# Antibody mutations against a bacterial SnoaL-like domain-containing protein

Target, with residues written unprefixed: MKASVINQNSANETLIRELYRIAEEQDTQGFVDLFAEDGYFWDVSAGTKYYGQDIGKTVDVYATAFPDMHRELYDLYVLENENTVVVELSLNGTHKGPLELPSGTIPATNKTMQTPCCDVFKIENGKIKSFHCYTAATILLGQLGIF

Starting antibody Fv, numbered sequentially along its heavy (H:) and light (L:) chains: VH: QVQLQESGPGLVAPSQSLSITCTVSGFEDDDYTINWVRQPPGKGLEWLGMIRGNGGTRYNSALKSRLSISKDNSKSQVFLKMNSLHTDDTARYYCARREKQALEYWGQGTTVTVSS VL: DIVLTQSPASLSASVGETVTITCRASGNINKKLAWYQQKQGKSPQLLVYYATLLADGVPSRFSGSGSGTQYSLKINSLQPDDFGSYYCQHVSYPITFGGGTKLEIK

Predicted complex (target, then binder):
């Protein structure tokens, strides 16, 4: 195994773990700064892509709705030849504020979320080029008592 | 028990440098962000800068040319260095750990007096 | 950088009174504001985060409110232990603090 391959793999994993730590602190500008200038966040279950400073809305919406938001990372996969990181995790928190989605706003329910999610990252030049977020929305809405 | 503790030089002459150490203990994770804040006697709080778990830093723009923040994860220590001291740099210096949308844990602070 | 204008700079009140301290931001900070209490000779202690949420162990007589550029800290039924200085803080980097409010016994 060559040192350059190990260093590149470690660098991509390090970047993505830093993204989750910054998100844990709800440091919105720090989160945005990890993206390439033309990078984007795709909230796949909501059907919305965010570019530039608008990427920060993905942190702020959930911080408003779940001030105690916590991401539990189960597995992190590094695809060395594809500059890709895939993460399986859960989104956890108590619904204490309005959840503003493109489809509408869900008033605080005081119910607990523990929602599976899969995040897929493409990385270029040490920056996130794309972040595809596959939240298990049916589970989330069921946990909030919407149905 | 969560604790942050600052240690610094006490008295320093103008034009010299100060170095302050923040020792962090009682946390289960090593991946934390430390902020530095100072308070001149009888005055308000002024943010100086921060260092993330991965070593990334941000600084107060008015002071950036004189500040350096670094860390040693193996010793759970964070360091503040300020060069070219003025008497206006006399203050109590705090380190604080960020949790979510706040600086939740603060050290007791250490007083640095800049005087001839 | 966000400038926080805190008022009043000082306030005298009696035990049992209700007081309100305000913090105005130079731009929209989206509730990213914390309130701290600092007693003489002590480190700041967190009271409120995300504009409205009480930190653990903070008595319910404290409350935060506001959105956009206008924020307030209200203290109902002042107790002797509530006298000291209060600071608002914008928590996005670069962090800024309000100028402080000294709350004194009347």
């Amino acid at each position: 195994m060559k040192a350059s391959v190990i260093n590149q793999n470690s660098a991509n994993e390090t970047l993505i773990r830093e993204l989750y730590r910054i998100a844990e602190e709800q440091d919105t500008q720090g989160f945005v700064d990890l993206f390439a200038e033309d990078g984007y966040f795709w909230d796949v279950s909501a059907g919305t892509k965010y570019y530039g400073q608008d990427i920060g809305k993905t942190v702020d919406v959930y911080a408003t709705a779940f001030p105690d938001m916590h991401r539990e990372l189960y597995d992190l996969y590094v695809l060395e030849n594809e500059n890709t990181v895939v993460v399986e995790l859960s989104l956890n928190g108590t619904h204490k504020g309005p959840l503003e989605l493109p489809s509408g706003t869900i008033p605080a329910t005081n119910k607990t979320m523990q929602t599976p999610c899969c995040d897929v990252f493409k990385i270029e030049n040490g920056k996130i080029k794309s972040f595809h977020c596959y939240t298990a929305a049916t589970i989330l809405l069921g946990q909030l008592g919407i149905f | 028990q969560v604790q942050l503790q600052e240690s610094g030089p006490g008295l320093v002459a103008p034009s010299q440098s100060l170095s302050i150490t923040c020792t962090v203990s009682g946390f289960e994770d090593d991946d934390y962000t430390i902020n530095w804040v100072r308070q001149p006697p009888g005055k308000g709080l002024e943010w100086l800068g921060m260092i993330r778990g991965n070593g990334g830093t941000r600084y107060n723009s008015a002071l950036k040319s004189r500040l350096s923040i670094s860390k040693d994860n193996s010793k759970s220590q964070v360091f503040l260095k300020m060069n070219s001291l003025h008497t206006d740099d006399t203050a109590r210096y705090y380190c604080a750990r960020r949790e979510k949308q706040a600086l939740e844990y603060w050290g007791q602070g250490t007083t640095v007096t800049v005087s001839s | 950088d966000i400038v926080l204008t805190q008022s009043p700079a000082s306030l005298s009140a009696s035990v049992g009174e209700t007081v309100t301290i305000t913090c105005r931001a130079s731009g929209n900070i989206n509730k990213k504001l914390a309130w701290y209490q600092q007693k003489q000779g002590k480190s700041p202690q967190l009271l409120v985060y995300y504009a409205t949420l009480l930190a653990d162990g903070v008595p319910s007589r404290f409350s935060g409110s506001g959105s956009g550029t206008q924020y307030s800290l209200k203290i109902n039924s002042l107790q002797p232990d509530d006298f000291g200085s209060y600071y608002c803080q914008h928590v996005s980097y670069p962090i800024t603090f309000g100028g402080g409010t000294k709350l004194e016994i009347k």

Nothing was measured: every structure and every effect on binding is a computed prediction.

## H:Gly53 to Glu and L:Tyr50 to Leu

Versus the starting design, H:Gly53 to Glu with L:Tyr50 to Leu was predicted to bind far worse. H:Gly53 in CDR-H2 had no stable contact, while L:Tyr50 in CDR-L2 lay against Thr64 and hydrogen-bonded to it. Leucine cannot make that bond, and glutamate brought negative charge toward an acidic surface. Either could have mattered, but the candidate could not be placed reliably on the target.

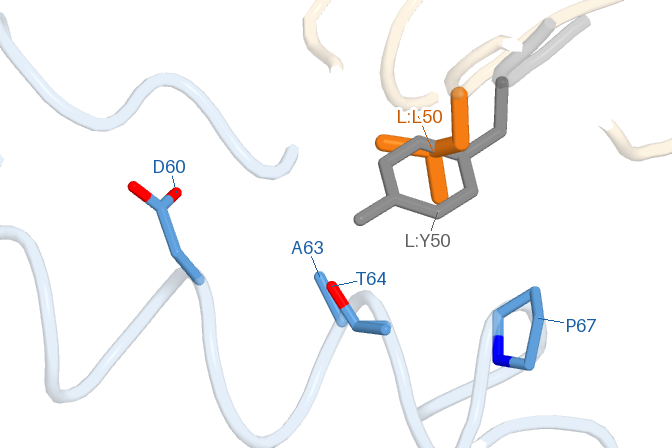
L:Tyr50 to Leu near Ala63 and Thr64, with the old side chain gray, the new one orange and target residues blue. Dashes in these pictures mark polar contacts in a single prediction; the text counts only contacts that most of the models share.

## H:Arg52 to Asn and L:Leu53 to Val

Given H:Arg52 to Asn and L:Leu53 to Val, the candidate was expected to fall far short of the starting design in binding. H:Arg52 had rested on Ile22 and formed a salt bridge with Asp27, and L:Leu53 had covered Pro67. Both replacements were shorter and may have lost their reach, although no dependable pose emerged.

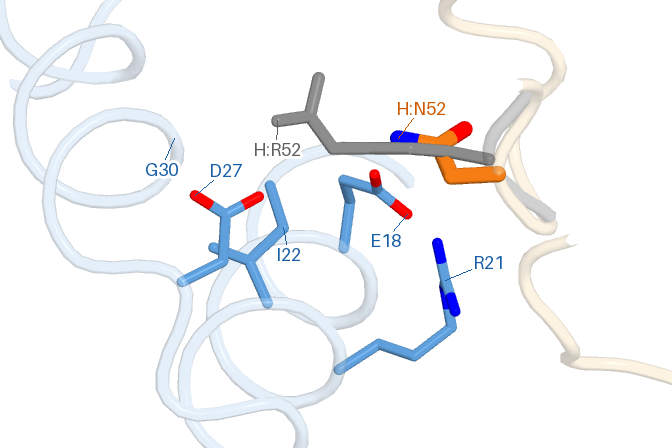
H:Arg52 to Asn, overlaid on the earlier pose, near Ile22 and Asp27.

## H:Asp30 to Thr and H:Arg52 to Tyr

Our model suggested that H:Asp30 to Thr with H:Arg52 to Tyr enhanced recognition of the target. Position 30 in CDR-H1, previously without a stable contact, now grazed Arg21. H:Tyr52 gave up the Asp27 salt bridge but stayed against Ile22, a nonpolar partner suited to its ring.

Nearby, H:Asp31 lost both its packing on Arg21 and a repulsive approach to Glu18. L:Tyr93 gained contact with Gln29, while H:Lys100 lost its Glu24 salt bridge. Reduced repulsion and aromatic packing were both plausible benefits. This candidate became the current lead.

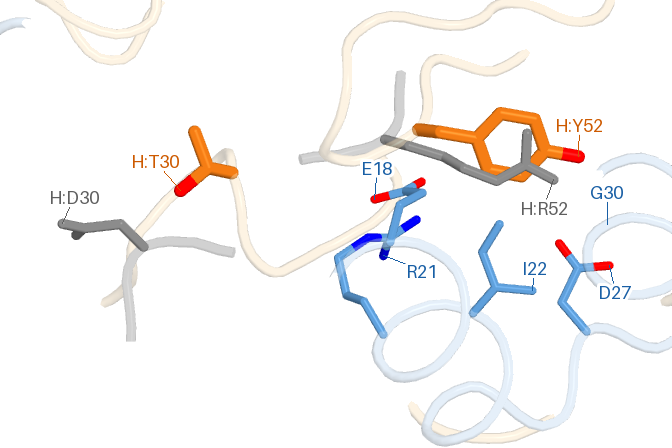
H:Arg52 to Tyr and H:Asp30 to Thr near Arg21, Ile22 and Asp27.

## H:Asn54 to Arg and H:Arg98 to Met

Versus the current lead, H:Asn54 to Arg with H:Arg98 to Met was predicted to bind much worse. H:Arg54 kept the asparagine's contacts with Glu18, added a salt bridge to it and reached Thr14 and Leu15. In CDR-H3, H:Met98 still touched Glu25 but lacked the arginine's hydrogen bond to its backbone and contact with Asp27.

H:Thr33 also lost a backbone bond to Glu25, and H:Lys100 loosened from Glu24 and Gln26. New salt bridges from CDR-H1 to Arg21 apparently could not offset this weakened center.

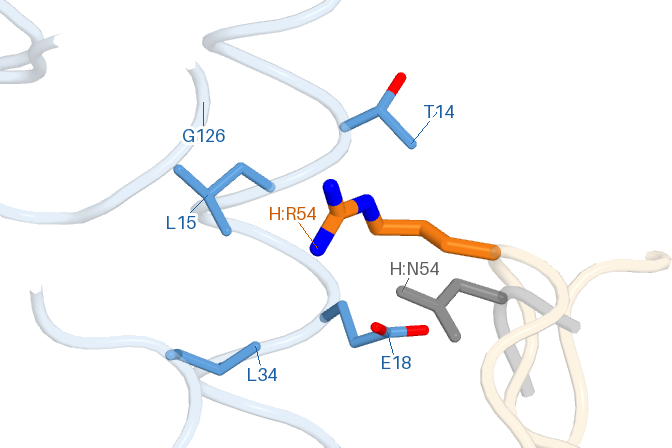
H:Asn54 to Arg near Thr14, Leu15 and Glu18.

## H:Tyr52 to Phe and H:Arg98 to Pro

With H:Tyr52 to Phe and H:Arg98 to Pro, expected binding fell well below that of the current lead, and no credible pose remained. Phenylalanine retained a ring that might cover Ile22. Proline removed the group that bonded to the Glu25 backbone and could have bent CDR-H3, making it the likelier culprit.

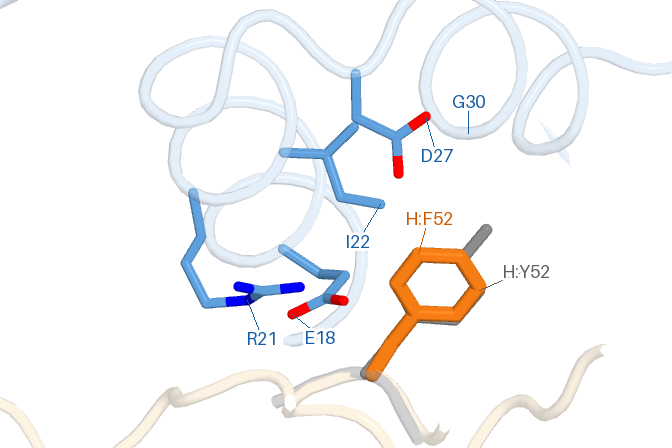
H:Tyr52 to Phe, overlaid on the earlier pose, near Ile22 and Asp27.

## L:Tyr50 to Arg and L:Tyr93 to Pro

Our model suggested that L:Tyr50 to Arg with L:Tyr93 to Pro severely hindered recognition relative to the current lead. The placement was too uncertain to assign contacts. L:Tyr50 had lain on Thr64, and L:Tyr93 in CDR-L3 on Gln29. Neither flexible arginine nor compact proline offers a comparable flat surface.

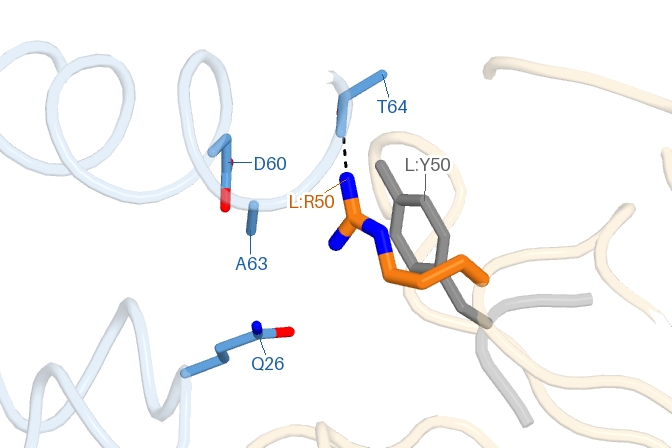
L:Tyr50 to Arg near Asp60, Ala63 and Thr64.

## H:Gln101 to Pro and L:Tyr93 to Val

Versus the current lead, H:Gln101 to Pro with L:Tyr93 to Val was predicted to bind far worse, with no trustworthy pose. H:Gln101 had packed against Gln26 and hydrogen-bonded to it, which a proline side chain cannot reproduce. Valine may also have been too short to replace the tyrosine against Gln29.

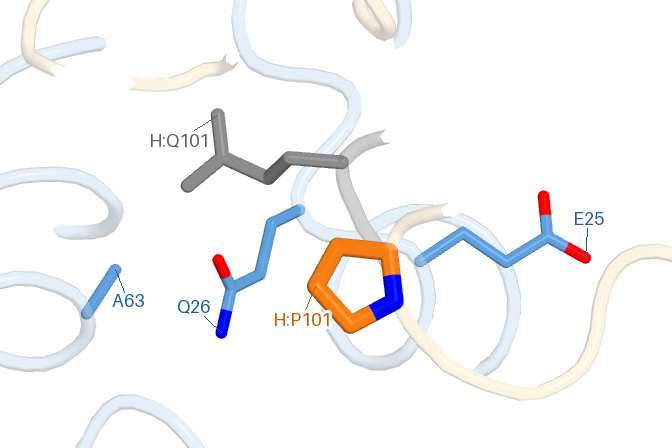
H:Gln101 to Pro near Glu25 and Gln26.

## L:Asn30 to Lys and L:Ile95 to Ser

Given L:Asn30 to Lys and L:Ile95 to Ser, the candidate was expected to surpass the current lead in binding. Neither original residue had a lasting contact. L:Lys30 in CDR-L1 now brushed Asp60, a complementary charge, while L:Ser95 stayed clear of the target.

Elsewhere, H:Tyr52 gained a hydrogen bond to Asp27, H:Lys100 recovered its Glu24 salt bridge, and L:Tyr93 moved from Gln29 to Asp27. H:Asn54 lost a backbone bond to Glu18. The benefit may have come from charge attraction or this resettling. Both mutations were carried forward into the new lead.

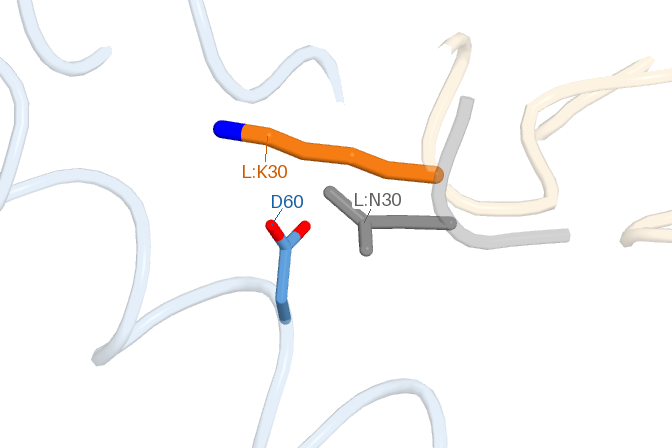
L:Asn30 to Lys near Asp60.

## H:Ile34 to Met and L:Pro94 to Leu

Our model suggested that H:Ile34 to Met with L:Pro94 to Leu greatly hindered recognition compared with the current lead. Neither position engaged the target before or after. Yet H:Lys100 lost its bond to the Glu24 backbone and its packing on Gln26, and L:Tyr50 lost its Thr64 bond. Altered loop support could explain these losses, which came despite new backbone bonds to Glu18 and Arg21 and a salt bridge from L:Lys30 to Asp60.

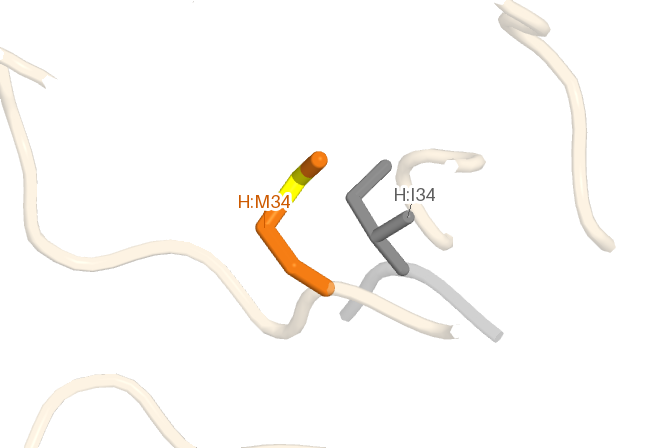
H:Ile34 to Met, with no target residue close enough to draw.

## L:Leu53 to Met and L:Pro94 to Leu

Versus the current lead, L:Leu53 to Met with L:Pro94 to Leu was predicted to bind much worse. Methionine still covered Pro67, and position 94 remained out of contact. L:Tyr50 and L:Lys30 gained interactions, but L:Tyr93 left Asp27. Proline restricts the backbone, so L:Pro94 may have been holding its neighbor in place.

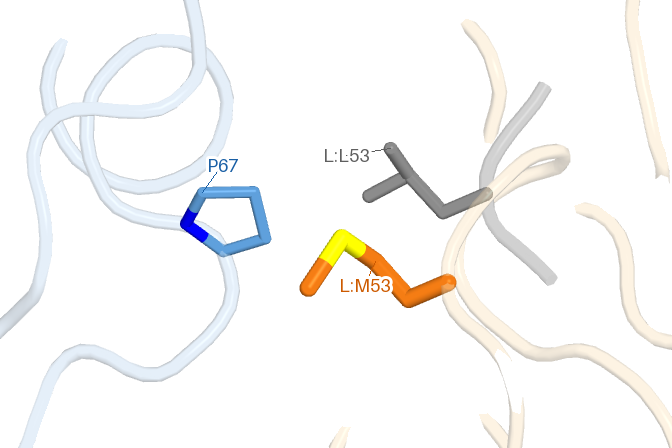
L:Leu53 to Met near Pro67.

## H:Ile34 to Met and L:Lys31 to His

Given H:Ile34 to Met and L:Lys31 to His, the candidate was expected to fall short of the current lead in binding. Neither site contacted the target in either form, and H:Asp31 even gained packing and a salt bridge with Arg21. The contacts did not explain the decline.

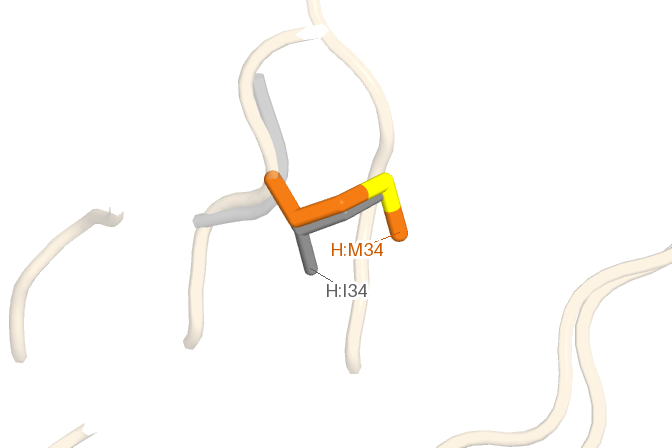
H:Ile34 to Met, with no target residue in drawing range.

## H:Ile34 to Met and L:Leu53 to Met

Our model suggested that H:Ile34 to Met with L:Leu53 to Met hindered recognition relative to the current lead. H:Met34 made no contact, while L:Met53 kept Pro67 and extended to Lys96. L:Tyr49 gained Pro67 and H:Asp31 paired with Arg21, but H:Lys100 slipped off Gln26. Each methionine had fared worse alongside L:Pro94 to Leu, which pointed to that proline as important.

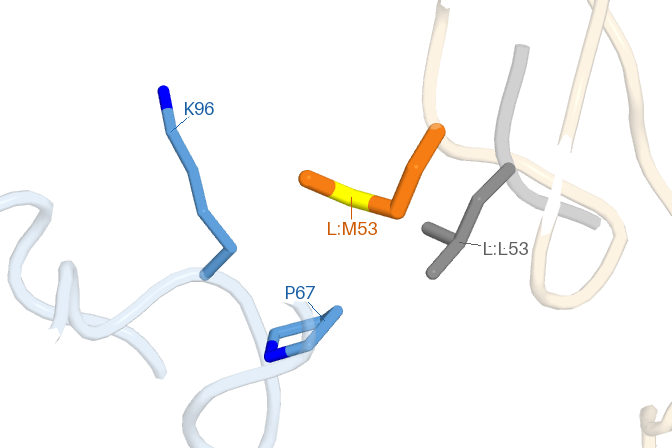
L:Leu53 to Met near Pro67 and Lys96.

## L:Ala55 to Ile and L:Tyr93 to Glu

Versus the current lead, L:Ala55 to Ile with L:Tyr93 to Glu was predicted to bind far worse, and its pose was unresolved. L:Ala55 in CDR-L2 had no stable contact, whereas L:Tyr93 had rested on Asp27. Glutamate there would trade a ring for a like charge, probably causing repulsion.

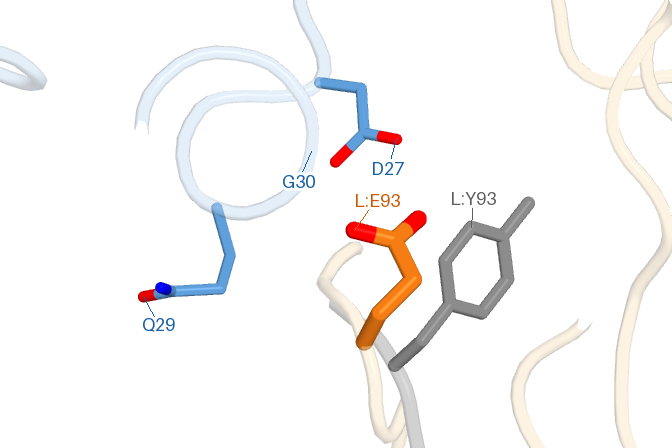
L:Tyr93 to Glu near Asp27, Gln29 and Gly30.

## H:Ile34 to Met and L:Leu33 to Phe

With H:Ile34 to Met and L:Leu33 to Phe, expected binding fell below that of the current lead. Neither position met the target, and unchanged contacts offered no explanation. Such residues typically face into the antibody core, so poorer internal packing was a possibility.

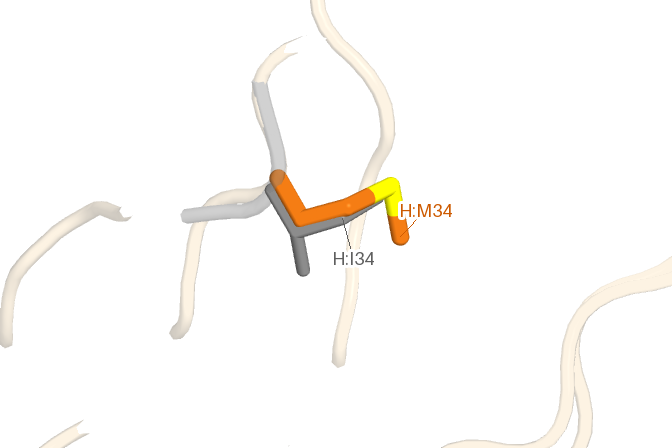
H:Ile34 to Met, with no target residue near enough to show.

## H:Gln101 to Thr and L:Tyr93 to Glu

Our model suggested that H:Gln101 to Thr with L:Tyr93 to Glu left recognition far poorer than in the current lead. The original residues had packed on Gln26 and Asp27, respectively. Again a candidate carrying L:Glu93 lacked a reliable pose, consistent with repulsion from Asp27, though the shorter threonine may have contributed.

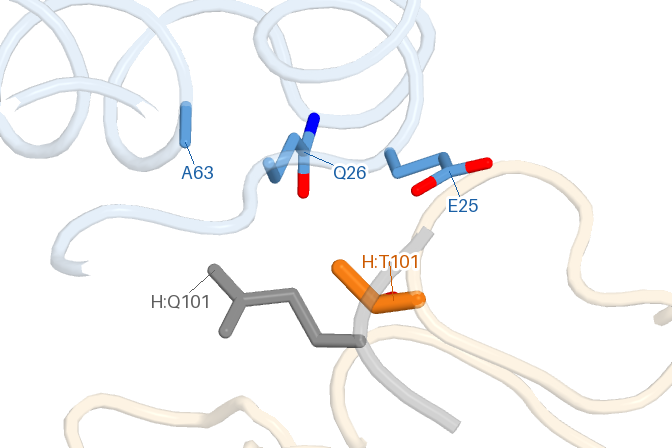
H:Gln101 to Thr near Glu25 and Gln26.

## H:Gly56 to Ser and H:Gln101 to Thr

Versus the current lead, H:Gly56 to Ser with H:Gln101 to Thr was predicted to bind much worse. Position 56 in CDR-H2 stayed out of contact, and threonine still touched Gln26. However, neighboring H:Lys100 lost its Glu24 salt bridge and its bonds to the Glu24 and Met69 backbones. Threonine branches close to the backbone and may have shifted CDR-H3, although an effect of losing the flexible glycine could not be excluded.

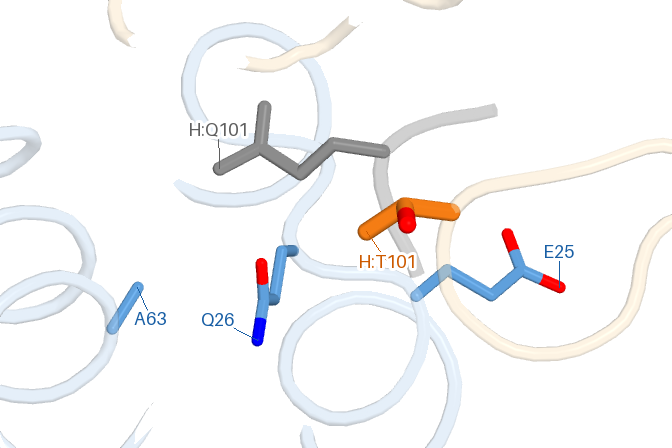
H:Gln101 to Thr beside Glu25, Gln26 and Ala63.

## L:Tyr50 to Phe and L:Tyr93 to Gly

Given L:Tyr50 to Phe and L:Tyr93 to Gly, the candidate was expected to fall far short of the current lead in binding. L:Phe50 still covered Ala63 and Thr64 and reached Pro67, but had no hydroxyl to bond to Thr64. L:Gly93 exchanged ring packing on Asp27 for a backbone hydrogen bond. The missing hydroxyl, the missing ring or both may have been costly.

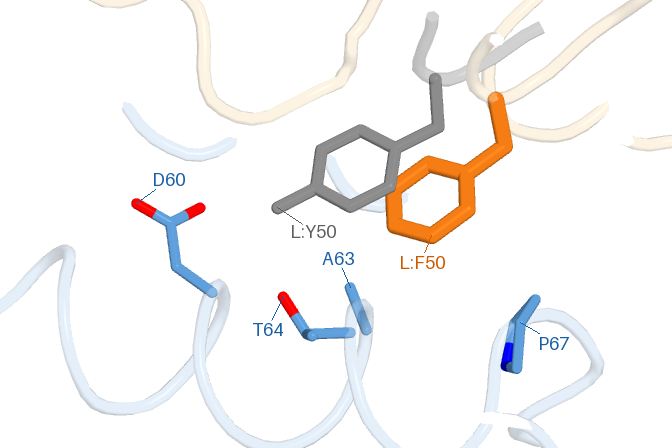
L:Tyr50 to Phe near Ala63, Thr64 and Pro67.

## The final design

The best design combined H:Asp30 to Thr, H:Arg52 to Tyr, L:Asn30 to Lys and L:Ile95 to Ser. It was predicted to bind far better than the starting design, with a confidently modelled interface.

Final sequence: VH: QVQLQESGPGLVAPSQSLSITCTVSGFEDTDYTINWVRQPPGKGLEWLGMIYGNGGTRYNSALKSRLSISKDNSKSQVFLKMNSLHTDDTARYYCARREKQALEYWGQGTTVTVSS VL: DIVLTQSPASLSASVGETVTITCRASGNIKKKLAWYQQKQGKSPQLLVYYATLLADGVPSRFSGSGSGTQYSLKINSLQPDDFGSYYCQHVSYPSTFGGGTKLEIK

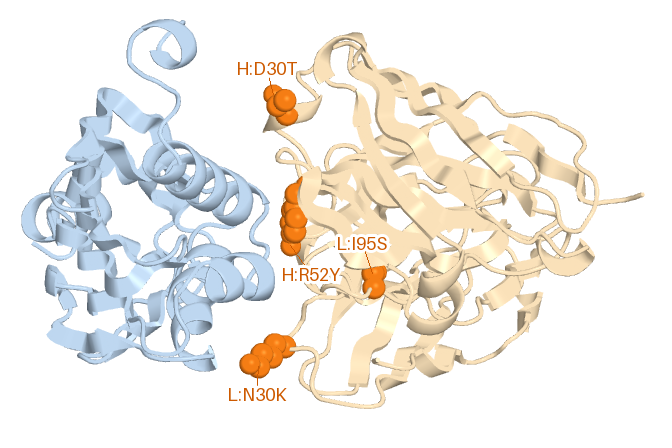
The whole final complex, with the target pale blue, the binder pale orange and side chains that differ from the start as orange spheres.

## What the predictions favor

Because mutations came in pairs, preferences at single positions remain inferences. At the center, the predictions favor long, positive hydrogen-bond donors: H:Arg98 for the Glu25 backbone, and H:Lys100 for Glu24 and the Met69 backbone. Polar H:Thr33 bonded to Arg21 and Glu25, while unbranched H:Gln101 lay against Gln26.

Around this center, they favor tyrosines: H:Tyr52 on Arg21, Ile22 and Asp27, L:Tyr50 on Ala63 and Thr64, and L:Tyr93 on Asp27. The first two also used their capacity for hydrogen bonding. Nonpolar L:Leu53 suited Pro67, and neutral H:Asn54 rested on Glu18. Positive side chains complemented the acidic rim, with H:Arg58 at Asp33 and L:Lys32 and L:Lys30 near Asp60.

The predictions argue against adding acidic residues, especially facing Asp27, introducing proline into CDR-H3, or replacing the contacting tyrosines. They also favor preserving L:Pro94 and H:Ile34, although neither touched the target. Extra peripheral contacts did not improve predicted binding when the hold of H:Arg98 or H:Lys100 weakened.